# Nanobody variants against immunity protein 53

The target was immunity protein 53 from Nocardioidaceae. The site lay mainly on β-strands and an adjoining loop, where aromatic and aliphatic side chains were interspersed with acidic ones. All structures and binding outcomes were computed, and none was tested experimentally.

Target sequence: MLNYLDLLMEWTQDWNGVGRPGPSARAQLGDANVEKPSAWLVLEGEDAAGQLTVWDSGECELEAYRVADGAVVMLEHRDLSTAEDLWSACQALVVACGGTTG

Starting nanobody (the binder): QVQLQESGGGLVQAGGSLRLSCAVSGSISGVRVFGWYRQAPGKQREFVASILPFGLLIYRDSVKGRFTISRDNAKNTVYLQMNSLKPEDTAVYYCNAKSANAENRNALDDYWGQGTQVTVSS

Backbone model:
């Protein structure tokens, strides 16, 4: 059984351990004493900022906004089935916040 | 259906301060983003400040350090505190809300107030 919350925290730690230009990242676990625990990742880039929320069910929401005017850059809902699905969602948020996947 | 009403505009001397208020009513629970925009005569409407849903406050560079956006959830009111005002801040200020679209989860609808005039004299 995949633990999407732990995987998100691990992705964020790995992202912050790489010395490169790109959006800054912070992640947080939500309240563990609820029926549907979640975690979220916030990316802040020079031109856009966004959030990925994942629930332990595999439901995932992505949203990103342009810093210059708050316009929506991304608003997506995904249902994750694999760790690779989560990595793909994180990479999409990086790109939306002005980062590169390379 | 979100209704927005601005207040607090007026005439002020350069270097002075104003606080704008935006009373928010209607279907408030779906609102993802609150913002302030402004439009000077003969110019395009421009972004001033926003509150993003994850608590990040964003500002136009020219107002950073002088303007502060905030929200009082108990009063359903969004504020723009404007300090160290300059003549170039003269504009009609508009409150904006971006709210979730019930029929398309990948869309937000924009709602606008009627605007409040801010005039900064030298």
């Amino acid at each position: 059984m995949l633990n999407y919350l732990d995987l998100l925290m691990e992705w964020t730690q790995d992202w912050n351990g790489v010395g490169r230009p790109g959006p800054s990242a912070r992640a947080q676990l939500g309240d563990a004493n609820v029926e549907k625990p979640s975690a979220w990742l916030v990316l802040e880039g020079e031109d856009a900022a966004g959030q990925l929320t994942v629930w332990d069910s595999g439901e995932c929401e992505l949203e990103a906004y342009r810093v210059a005017d708050g316009a929506v850059v991304m608003l997506e809902h995904r249902d994750l089935s694999t760790a690779e699905d989560l990595w793909s969602a994180c990479q999409a948020l990086v790109v939306a916040c002005g980062g590169t996947t390379g | 259906q979100v209704q927005l009403q601005e207040s607090g505009g007026g005439l002020v001397q350069a270097g002075g301060s104003l606080r704008l208020s935006c009373a928010v009513s209607g279907s408030i629970s779906g609102v993802r983003v609150f913002g302030w925009y402004r439009q000077a005569p003969g110019k395009q409407r421009e972004f001033v400040a926003s509150i993003l849903p994850f608590g990040l406050l964003i500002y136009r560079d020219s107002v950073k350090g002088r303007f502060t956006i905030s929200r009082d959830n108990a009063k359903n009111t969004v504020y723009l505190q404007m300090n160290s005002l300059k003549p170039e801040d003269t504009a009609v200020y508009y409150c904006n809300a971006k709210s979730a679209n019930a029929e398309n989860r990948n869309a937000l609808d924009d709602y606008w107030g009627q605007g409040t005039q801010v005039t900064v004299s030298s």

Residues were numbered sequentially along each chain, without an antibody numbering scheme. Each variant was compared with its parent, the best design at that point, and edits were carried forward only where stated. Because edits came in pairs, explanations for either one are inferences.

## Phe34Tyr and Phe54Tyr

Binder Phe34 (CDR1) had no stable target contact, whereas Phe54 (CDR2) lay against target Val42, Ala49, Gly50, Gln51 and Tyr65. The pair appeared detrimental to predicted binding. Tyr34 remained uninvolved, and Tyr54 moved to target Trp40 and Thr53 as the binder shifted. The added hydroxyl may have suited the old, largely nonpolar patch poorly, and it found no hydrogen bond at the new one.

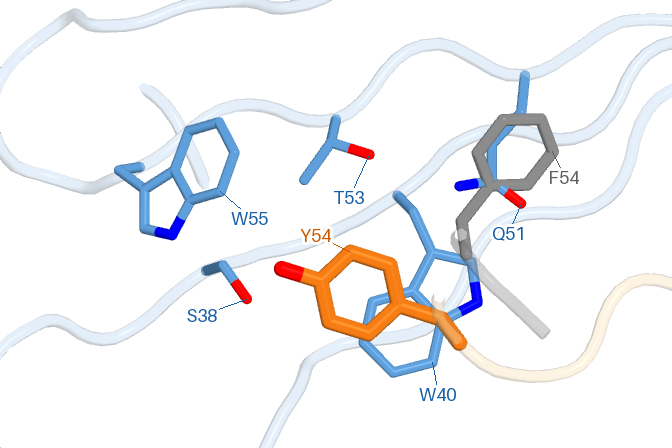
Phe54Tyr near target Trp40, Gln51 and Thr53, with the old binder overlaid on the new pose (old side chain gray, new orange, target residues blue). The close-ups each come from a single predicted structure, whose polar contacts are dashed; the discussion ignores those that don't recur across predictions.

## Phe54Tyr and Ala107Arg

The same Phe54 edit was paired with one at binder Ala107 (CDR3), which only grazed target Leu75. With both in place, the binder underperformed the parent in the prediction. Arg107 added no substantial contact. Tyr54 settled against target Trp40, Gln51 and Thr53, again without a hydrogen bond, and binder Pro53 again left target Tyr65, suggesting a shared cause.

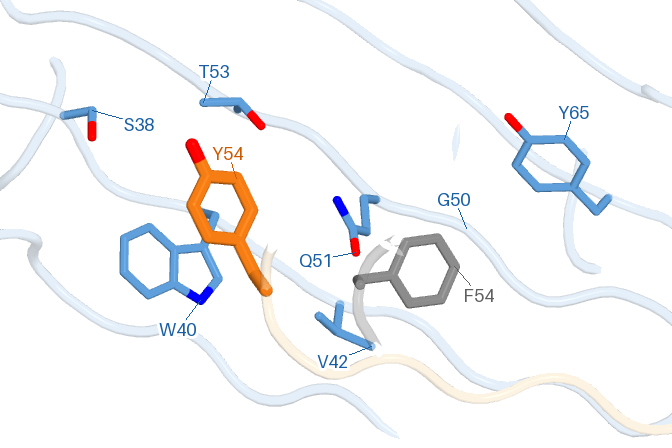
Phe54Tyr among target Trp40, Val42, Gln51, Thr53 and Tyr65.

## Val33Tyr and Leu52Tyr

Binder Val33 (CDR1) and Leu52 (CDR2) both rested on target Tyr65. With tyrosine at both positions, predicted affinity fell sharply. No reliable binding pose emerged, possibly because the larger rings crowded the same target side chain.

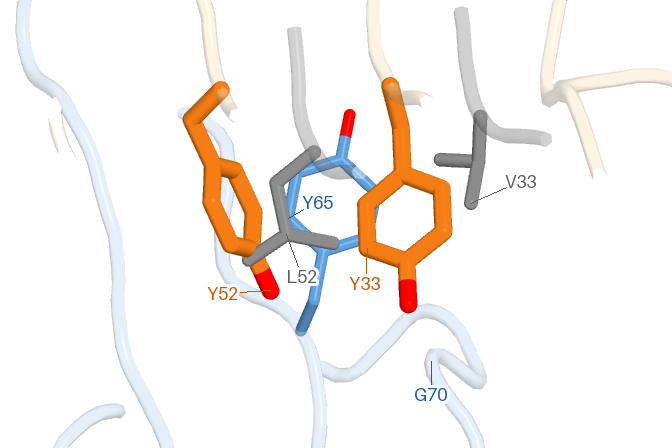
Val33Tyr and Leu52Tyr beside target Tyr65 and Gly70.

## Ser50Leu and Pro53Phe

In CDR2, binder Ser50 made no lasting contact, and Pro53 touched target Tyr65. Swapping in leucine and phenylalanine left an about equally good predicted binder, and the parent was retained. Leu50 reached target Tyr65 and Gly70, but Phe53 found no consistent partner, and the shifted pose drew binder Phe54 off target Ala49, Gly50 and Tyr65. Gains and losses probably offset each other.

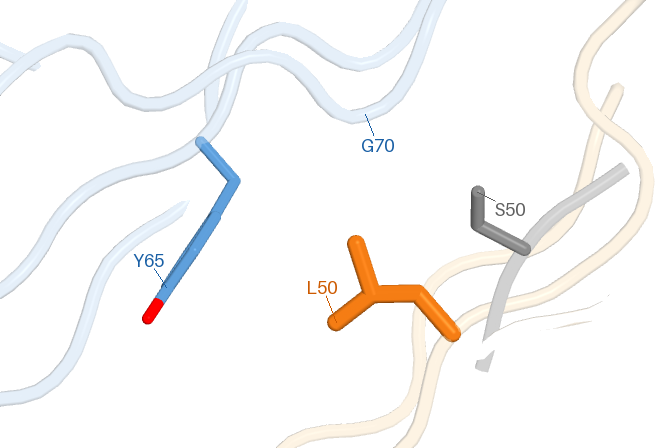
Ser50Leu beside target Tyr65 and Gly70.

## Arg32Thr and Phe54Glu

Binder Arg32 (CDR1) formed a salt bridge with target Glu63, while Phe54 covered the patch around target Val42. Under these edits, the modelled interface became much weaker. The binder could not be placed with confidence. Removing a positive charge while replacing a packed ring with a carboxylate was probably ill suited to this acidic surface.

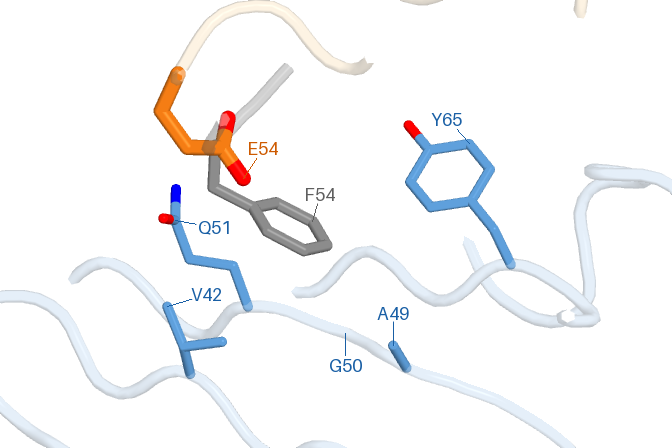
Phe54Glu overlaid on the parent's pose, near target Val42, Ala49, Gln51 and Tyr65.

## Ile58Val and Asn106Tyr

Binder Ile58 (CDR2) contacted target Val67, and Asn106 (CDR3) brushed target Leu75, Glu76 and His77. The edits appeared unfavorable for predicted binding. Val58 kept its contact, while Tyr106 lay against target Val72 and Leu75 and hydrogen-bonded to the Leu75 backbone. However, the binder shifted, separating its Arg32 from target Glu63 and its Val33 from target Tyr65, which may have outweighed the local gain.

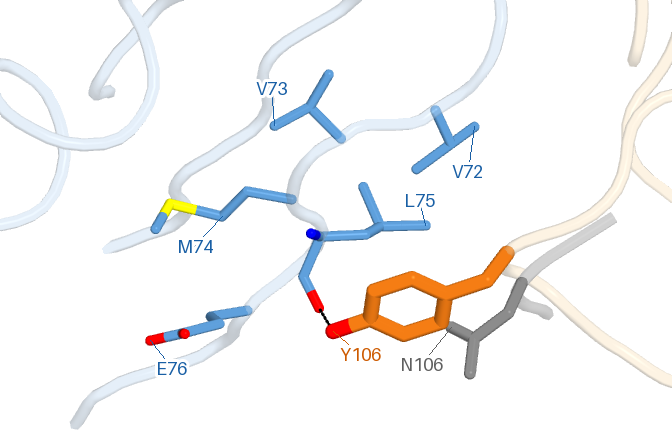
Asn106Tyr near target Val72, Leu75 and Glu76, with the old binder overlaid on the new pose.

## Phe54Tyr and Leu56Ile

Binder Phe54 occupied the patch around target Val42, and nearby Leu56 (CDR2) leaned on target Glu44. With both replaced, the binder was predicted to fall far short of the parent. No dependable pose was obtained, so contacts could not explain the result.

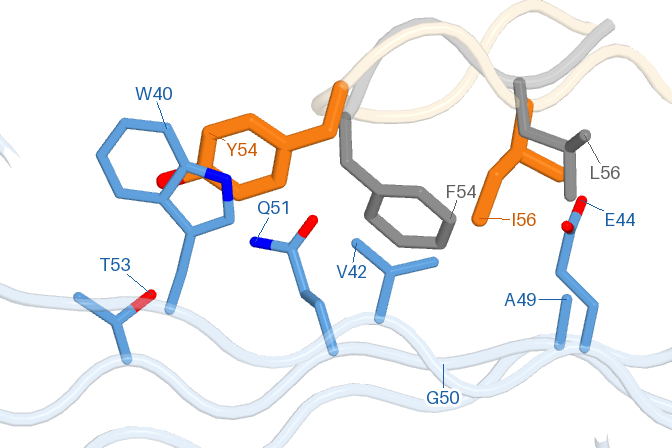
Phe54Tyr and Leu56Ile near target Trp40, Val42, Glu44 and Gln51.

## Phe54Gln and Asn106Ile

These edits replaced the binder's ring on the target Val42 patch and the asparagine skimming target Leu75 to His77. Predicted affinity fell. In a shifted pose, Gln54 touched target Trp40 and Gln51, Ile106 touched target His77, and binder Pro53 lost target Tyr65. A flexible amide was plausibly a poor substitute for the broad aromatic face.

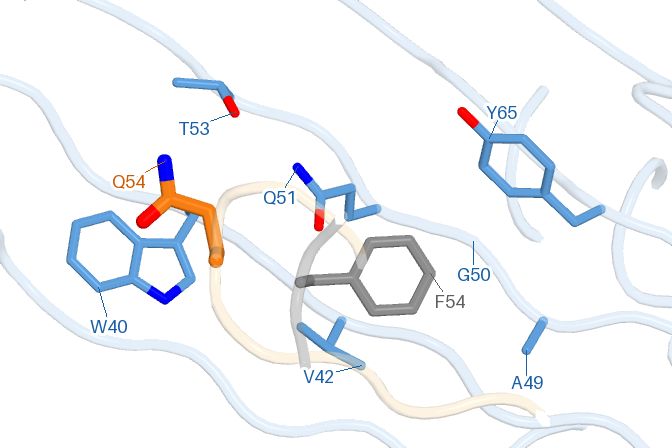
Phe54Gln among target Trp40, Val42, Gln51 and Tyr65.

## Arg32Tyr and Pro53Val

Binder Arg32 paired with target Glu63, and Pro53 sat against target Tyr65. Swapping in tyrosine and valine left a far weaker predicted binder. Its placement was uncertain, as in the earlier variant lacking Arg32. This hinted that the positive charge mattered, although losing proline could also have loosened CDR2.

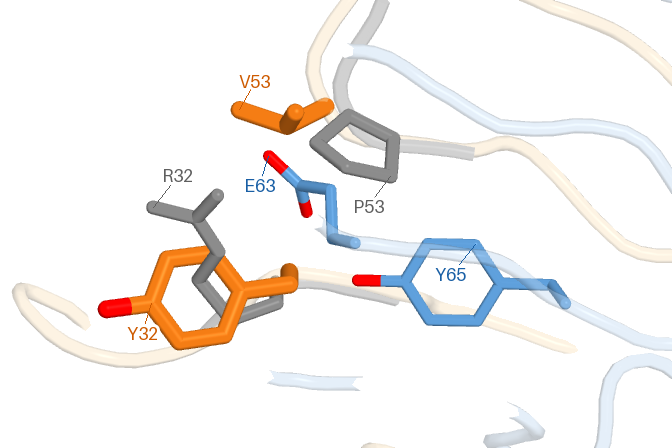
Arg32Tyr and Pro53Val overlaid on the parent's pose, near target Glu63 and Tyr65.

## Pro53Arg and Phe54Tyr

Binder Pro53 and Phe54 both touched target Tyr65, with Phe54 extending to target Val42 and Gln51. Under the two edits, the modelled interface became stronger, and this variant became the parent. The pose shifted, and Arg53 formed a salt bridge with target Glu61. Tyr54 lay against target Trp40, Gln51 and Thr53, now hydrogen-bonding to Thr53, while binder Leu56 reached target Val42. Since earlier Tyr54 variants had fared worse, the arginine may have anchored a pose that satisfied the hydroxyl.

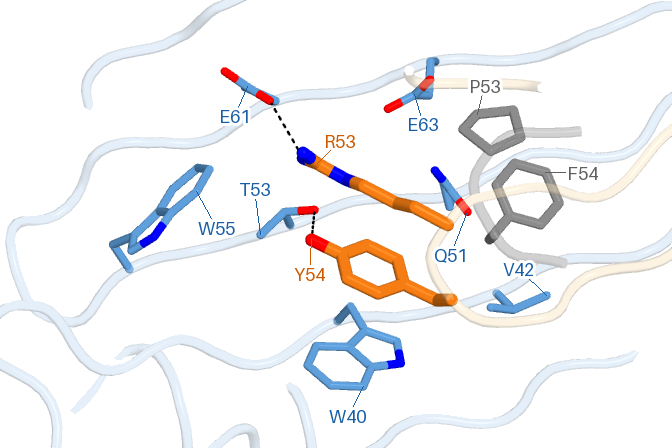
Pro53Arg and Phe54Tyr near target Trp40, Gln51, Thr53 and Glu61.

## Ala100Leu and Leu108Phe

In CDR3, binder Ala100 had no persistent contact, and Leu108 touched target Leu75. The pair appeared beneficial to predicted binding and was carried forward. Leu100 reached target Leu75, Phe108 spanned target Tyr65, Val72 and Leu75, and binder Lys98 met target Val72. Fuller coverage of this hydrophobic patch probably outweighed the loss of the salt bridge between binder Arg32 and target Glu63.

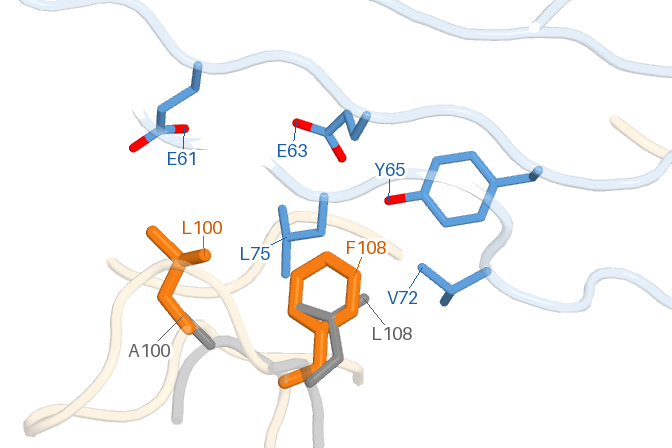
Ala100Leu and Leu108Phe near target Tyr65, Val72 and Leu75.

## Tyr59Asp and Leu100Tyr

Binder Tyr59 (CDR2) made only glancing contact with target Val67, while Leu100 rested on target Leu75. With these edits in place, the binder underperformed the parent in the prediction. Asp59 stayed peripheral. Tyr100 left Leu75 for target Glu61 and His77, hydrogen-bonding to Glu61, and binder Arg32 switched its salt bridge from target Glu61 to Glu63. The tyrosine may have competed with that arginine while sacrificing nonpolar packing.

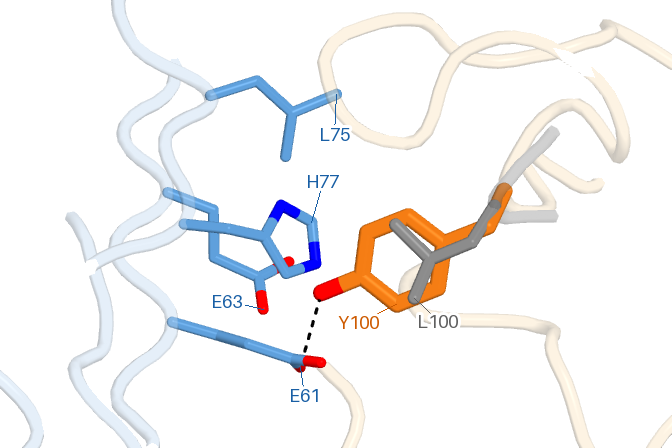
Leu100Tyr among target Glu61, Glu63, Leu75 and His77.

## Leu56Ile and Tyr59Leu

Binder Leu56 now contacted target Val42, Glu44, Ala49 and Gly50, and Tyr59 still grazed target Val67. With these edits, predicted affinity rose, and the variant became the parent. Ile56 kept those contacts except Gly50, Leu59 remained marginal, and the backbone of binder Tyr54 gained a hydrogen bond to target Gln51. The β-branched isoleucine may have adjusted the loop favorably. Its poor showing earlier alongside Tyr54 suggested that any benefit depended on intervening edits, perhaps Arg53.

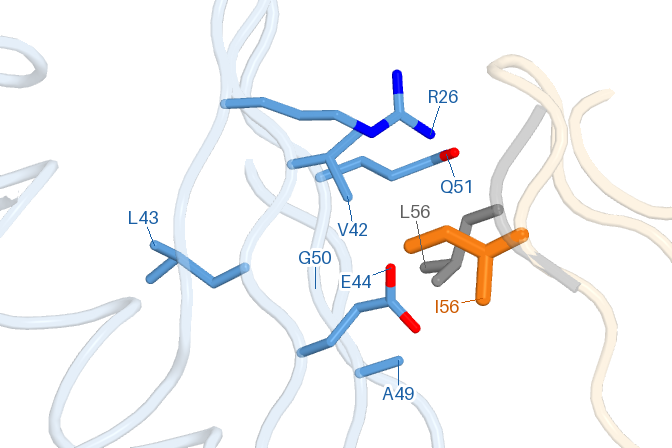
Leu56Ile beside target Val42, Glu44, Ala49 and Gln51.

## Leu59Lys and Asn106Gly

Binder Leu59 lay at the fringe of target Val67, whereas Asn106 by now hydrogen-bonded to the backbone of target His77. Swapping in lysine and glycine left a much weaker predicted binder. Lys59 stayed at the fringe, Gly106 lost the hydrogen bond, and binder Arg105 lost its salt bridge with target Glu59. Glycine probably removed an anchor and made CDR3 more flexible.

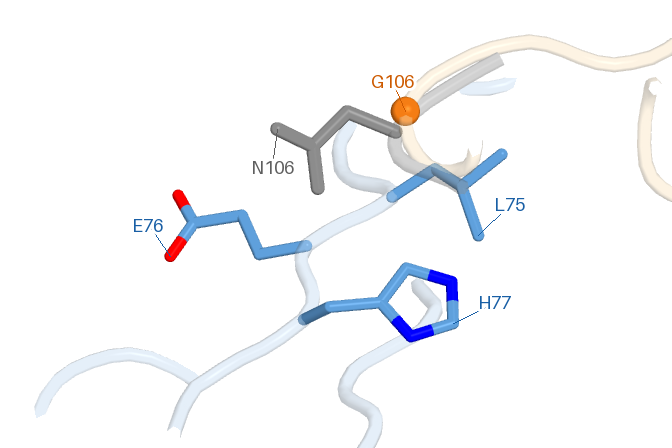
Asn106Gly beside target Leu75, Glu76 and His77.

## Arg53His and Tyr54Ser

Binder Arg53 paired with target Glu61, while Tyr54 packed against target Trp40 and Gln51 and hydrogen-bonded to target Gln51 and Thr53. Under these edits, the modelled interface became far weaker. His53 merely brushed target Trp40 and Gln51, and neither it nor binder Arg32 formed a salt bridge with target Glu61. Ser54 hydrogen-bonded to target Gln51, which apparently could not compensate for the lost ring and charge.

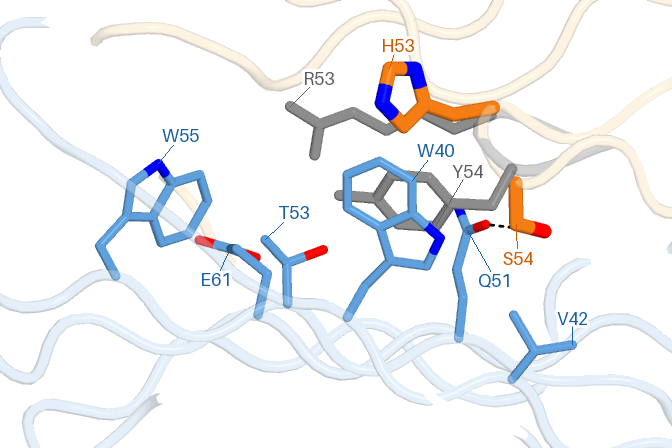
Arg53His and Tyr54Ser near target Trp40, Gln51, Thr53 and Glu61.

## Gly55Phe and Phe108Gly

Binder Gly55 (CDR2) scarcely met target Gln51, and Phe108 covered target Tyr65, Val72 and Leu75. The pair appeared strongly detrimental to predicted binding. No credible pose was found. Removing the ring would have exposed the hydrophobic patch, and replacing glycine could have strained the CDR2 turn.

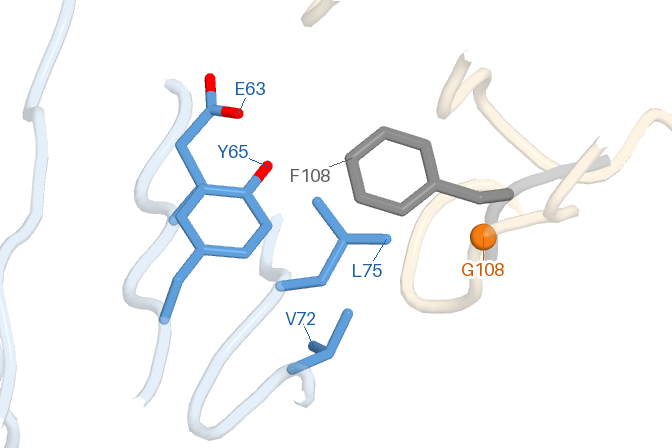
Phe108Gly near target Tyr65, Val72 and Leu75.

## Ile58Thr and Leu100Val

Binder Ile58 and Leu100 lay against target Val67 and Leu75, respectively. With the smaller residues in place, the binder was predicted to trail the parent by a wide margin. Thr58 still touched target Val67, but Val100 had no stable contact, and binder Arg105 lost its salt bridge with target Glu59. Valine was probably too short to reach Leu75, and threonine offered Val67 a more polar partner.

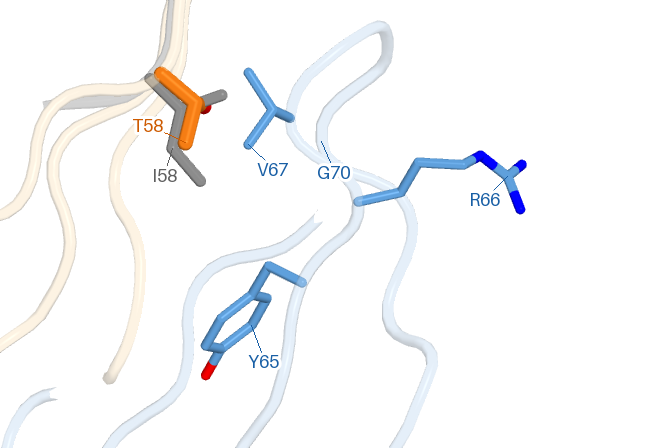
Ile58Thr near target Tyr65, Val67 and Gly70.

## Val33Ala and Asn106Asp

Binder Val33 touched target Tyr65, and Asn106 bonded to the backbone of target His77. With these edits, predicted affinity stayed about where it was, and the parent was retained. Ala33 still reached Tyr65, while Asp106 preserved the backbone bond and added hydrogen bonding to His77. Aspartate's close resemblance to asparagine probably maintained the geometry.

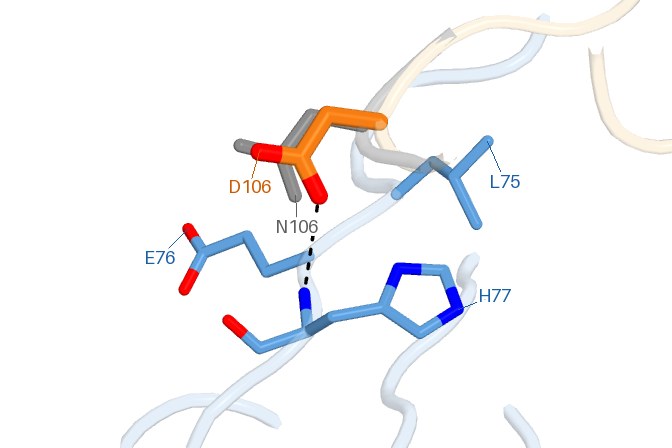
Asn106Asp beside target Leu75, Glu76 and His77.

## Val33Tyr and Asn106Ser

The same binder positions, facing target Tyr65 and the His77 backbone, were changed to tyrosine and serine. The swap left a weaker predicted binder. Tyr33 kept contact with Tyr65, but Ser106 only skimmed target Leu75 to His77. Serine was probably too short for the hydrogen bond, although a cost from the bulkier Tyr33 could not be excluded.

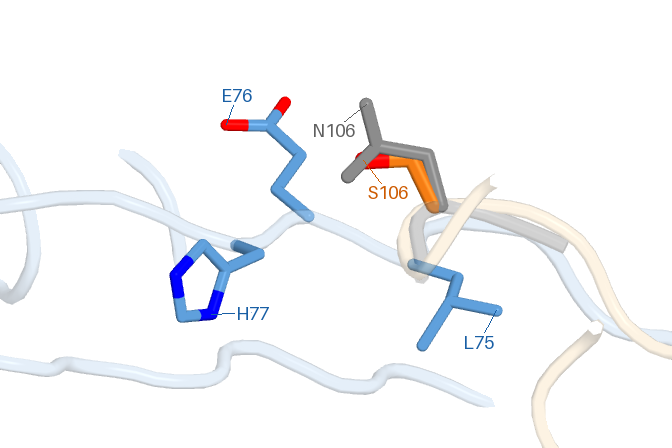
Asn106Ser beside target Leu75, Glu76 and His77.

## The best design and what the target favored

The best design carried Pro53Arg, Phe54Tyr, Leu56Ile, Tyr59Leu, Ala100Leu and Leu108Phe. It had a confidently modelled interface and was predicted to bind far better than the starting nanobody.

Final sequence: QVQLQESGGGLVQAGGSLRLSCAVSGSISGVRVFGWYRQAPGKQREFVASILRYGILILRDSVKGRFTISRDNAKNTVYLQMNSLKPEDTAVYYCNAKSLNAENRNAFDDYWGQGTQVTVSS

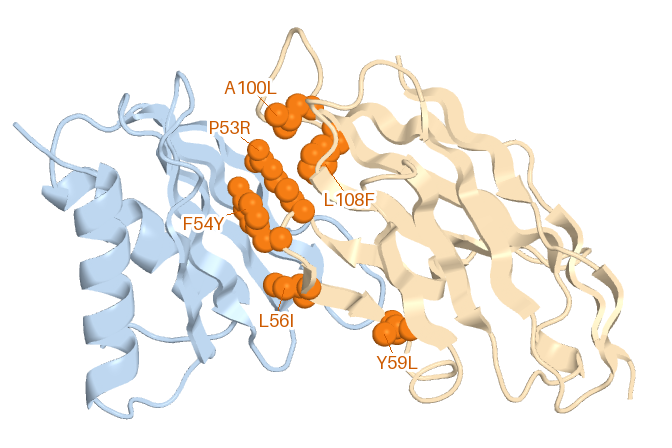
The final complex, with the target pale blue, the binder pale orange and side chains differing from the start as orange spheres.

The predictions favored positive charge opposite the target's glutamates: binder Arg32 and Arg53 at target Glu61, and binder Arg105 at target Glu59. They also favored hydrophobic coverage, with binder Phe108 across target Tyr65, Val72 and Leu75, Leu100 on target Leu75, Ile56 near target Val42 and Ala49, and Ile58 on target Val67. Binder position 54 suited an aromatic ring, with tyrosine favored only alongside Arg53, when it hydrogen-bonded to target Thr53. Binder position 106 suited asparagine or aspartate, either of which reached the target His77 backbone.

With the caution that every edit had a partner, the predictions argued against removing Arg32 or Arg53, placing nonaromatic polar residues at binder position 54, or shrinking positions 58, 100 and 108. They likewise disfavored tyrosine at binder positions 33, 52 and 100, where compact aliphatic side chains fared better.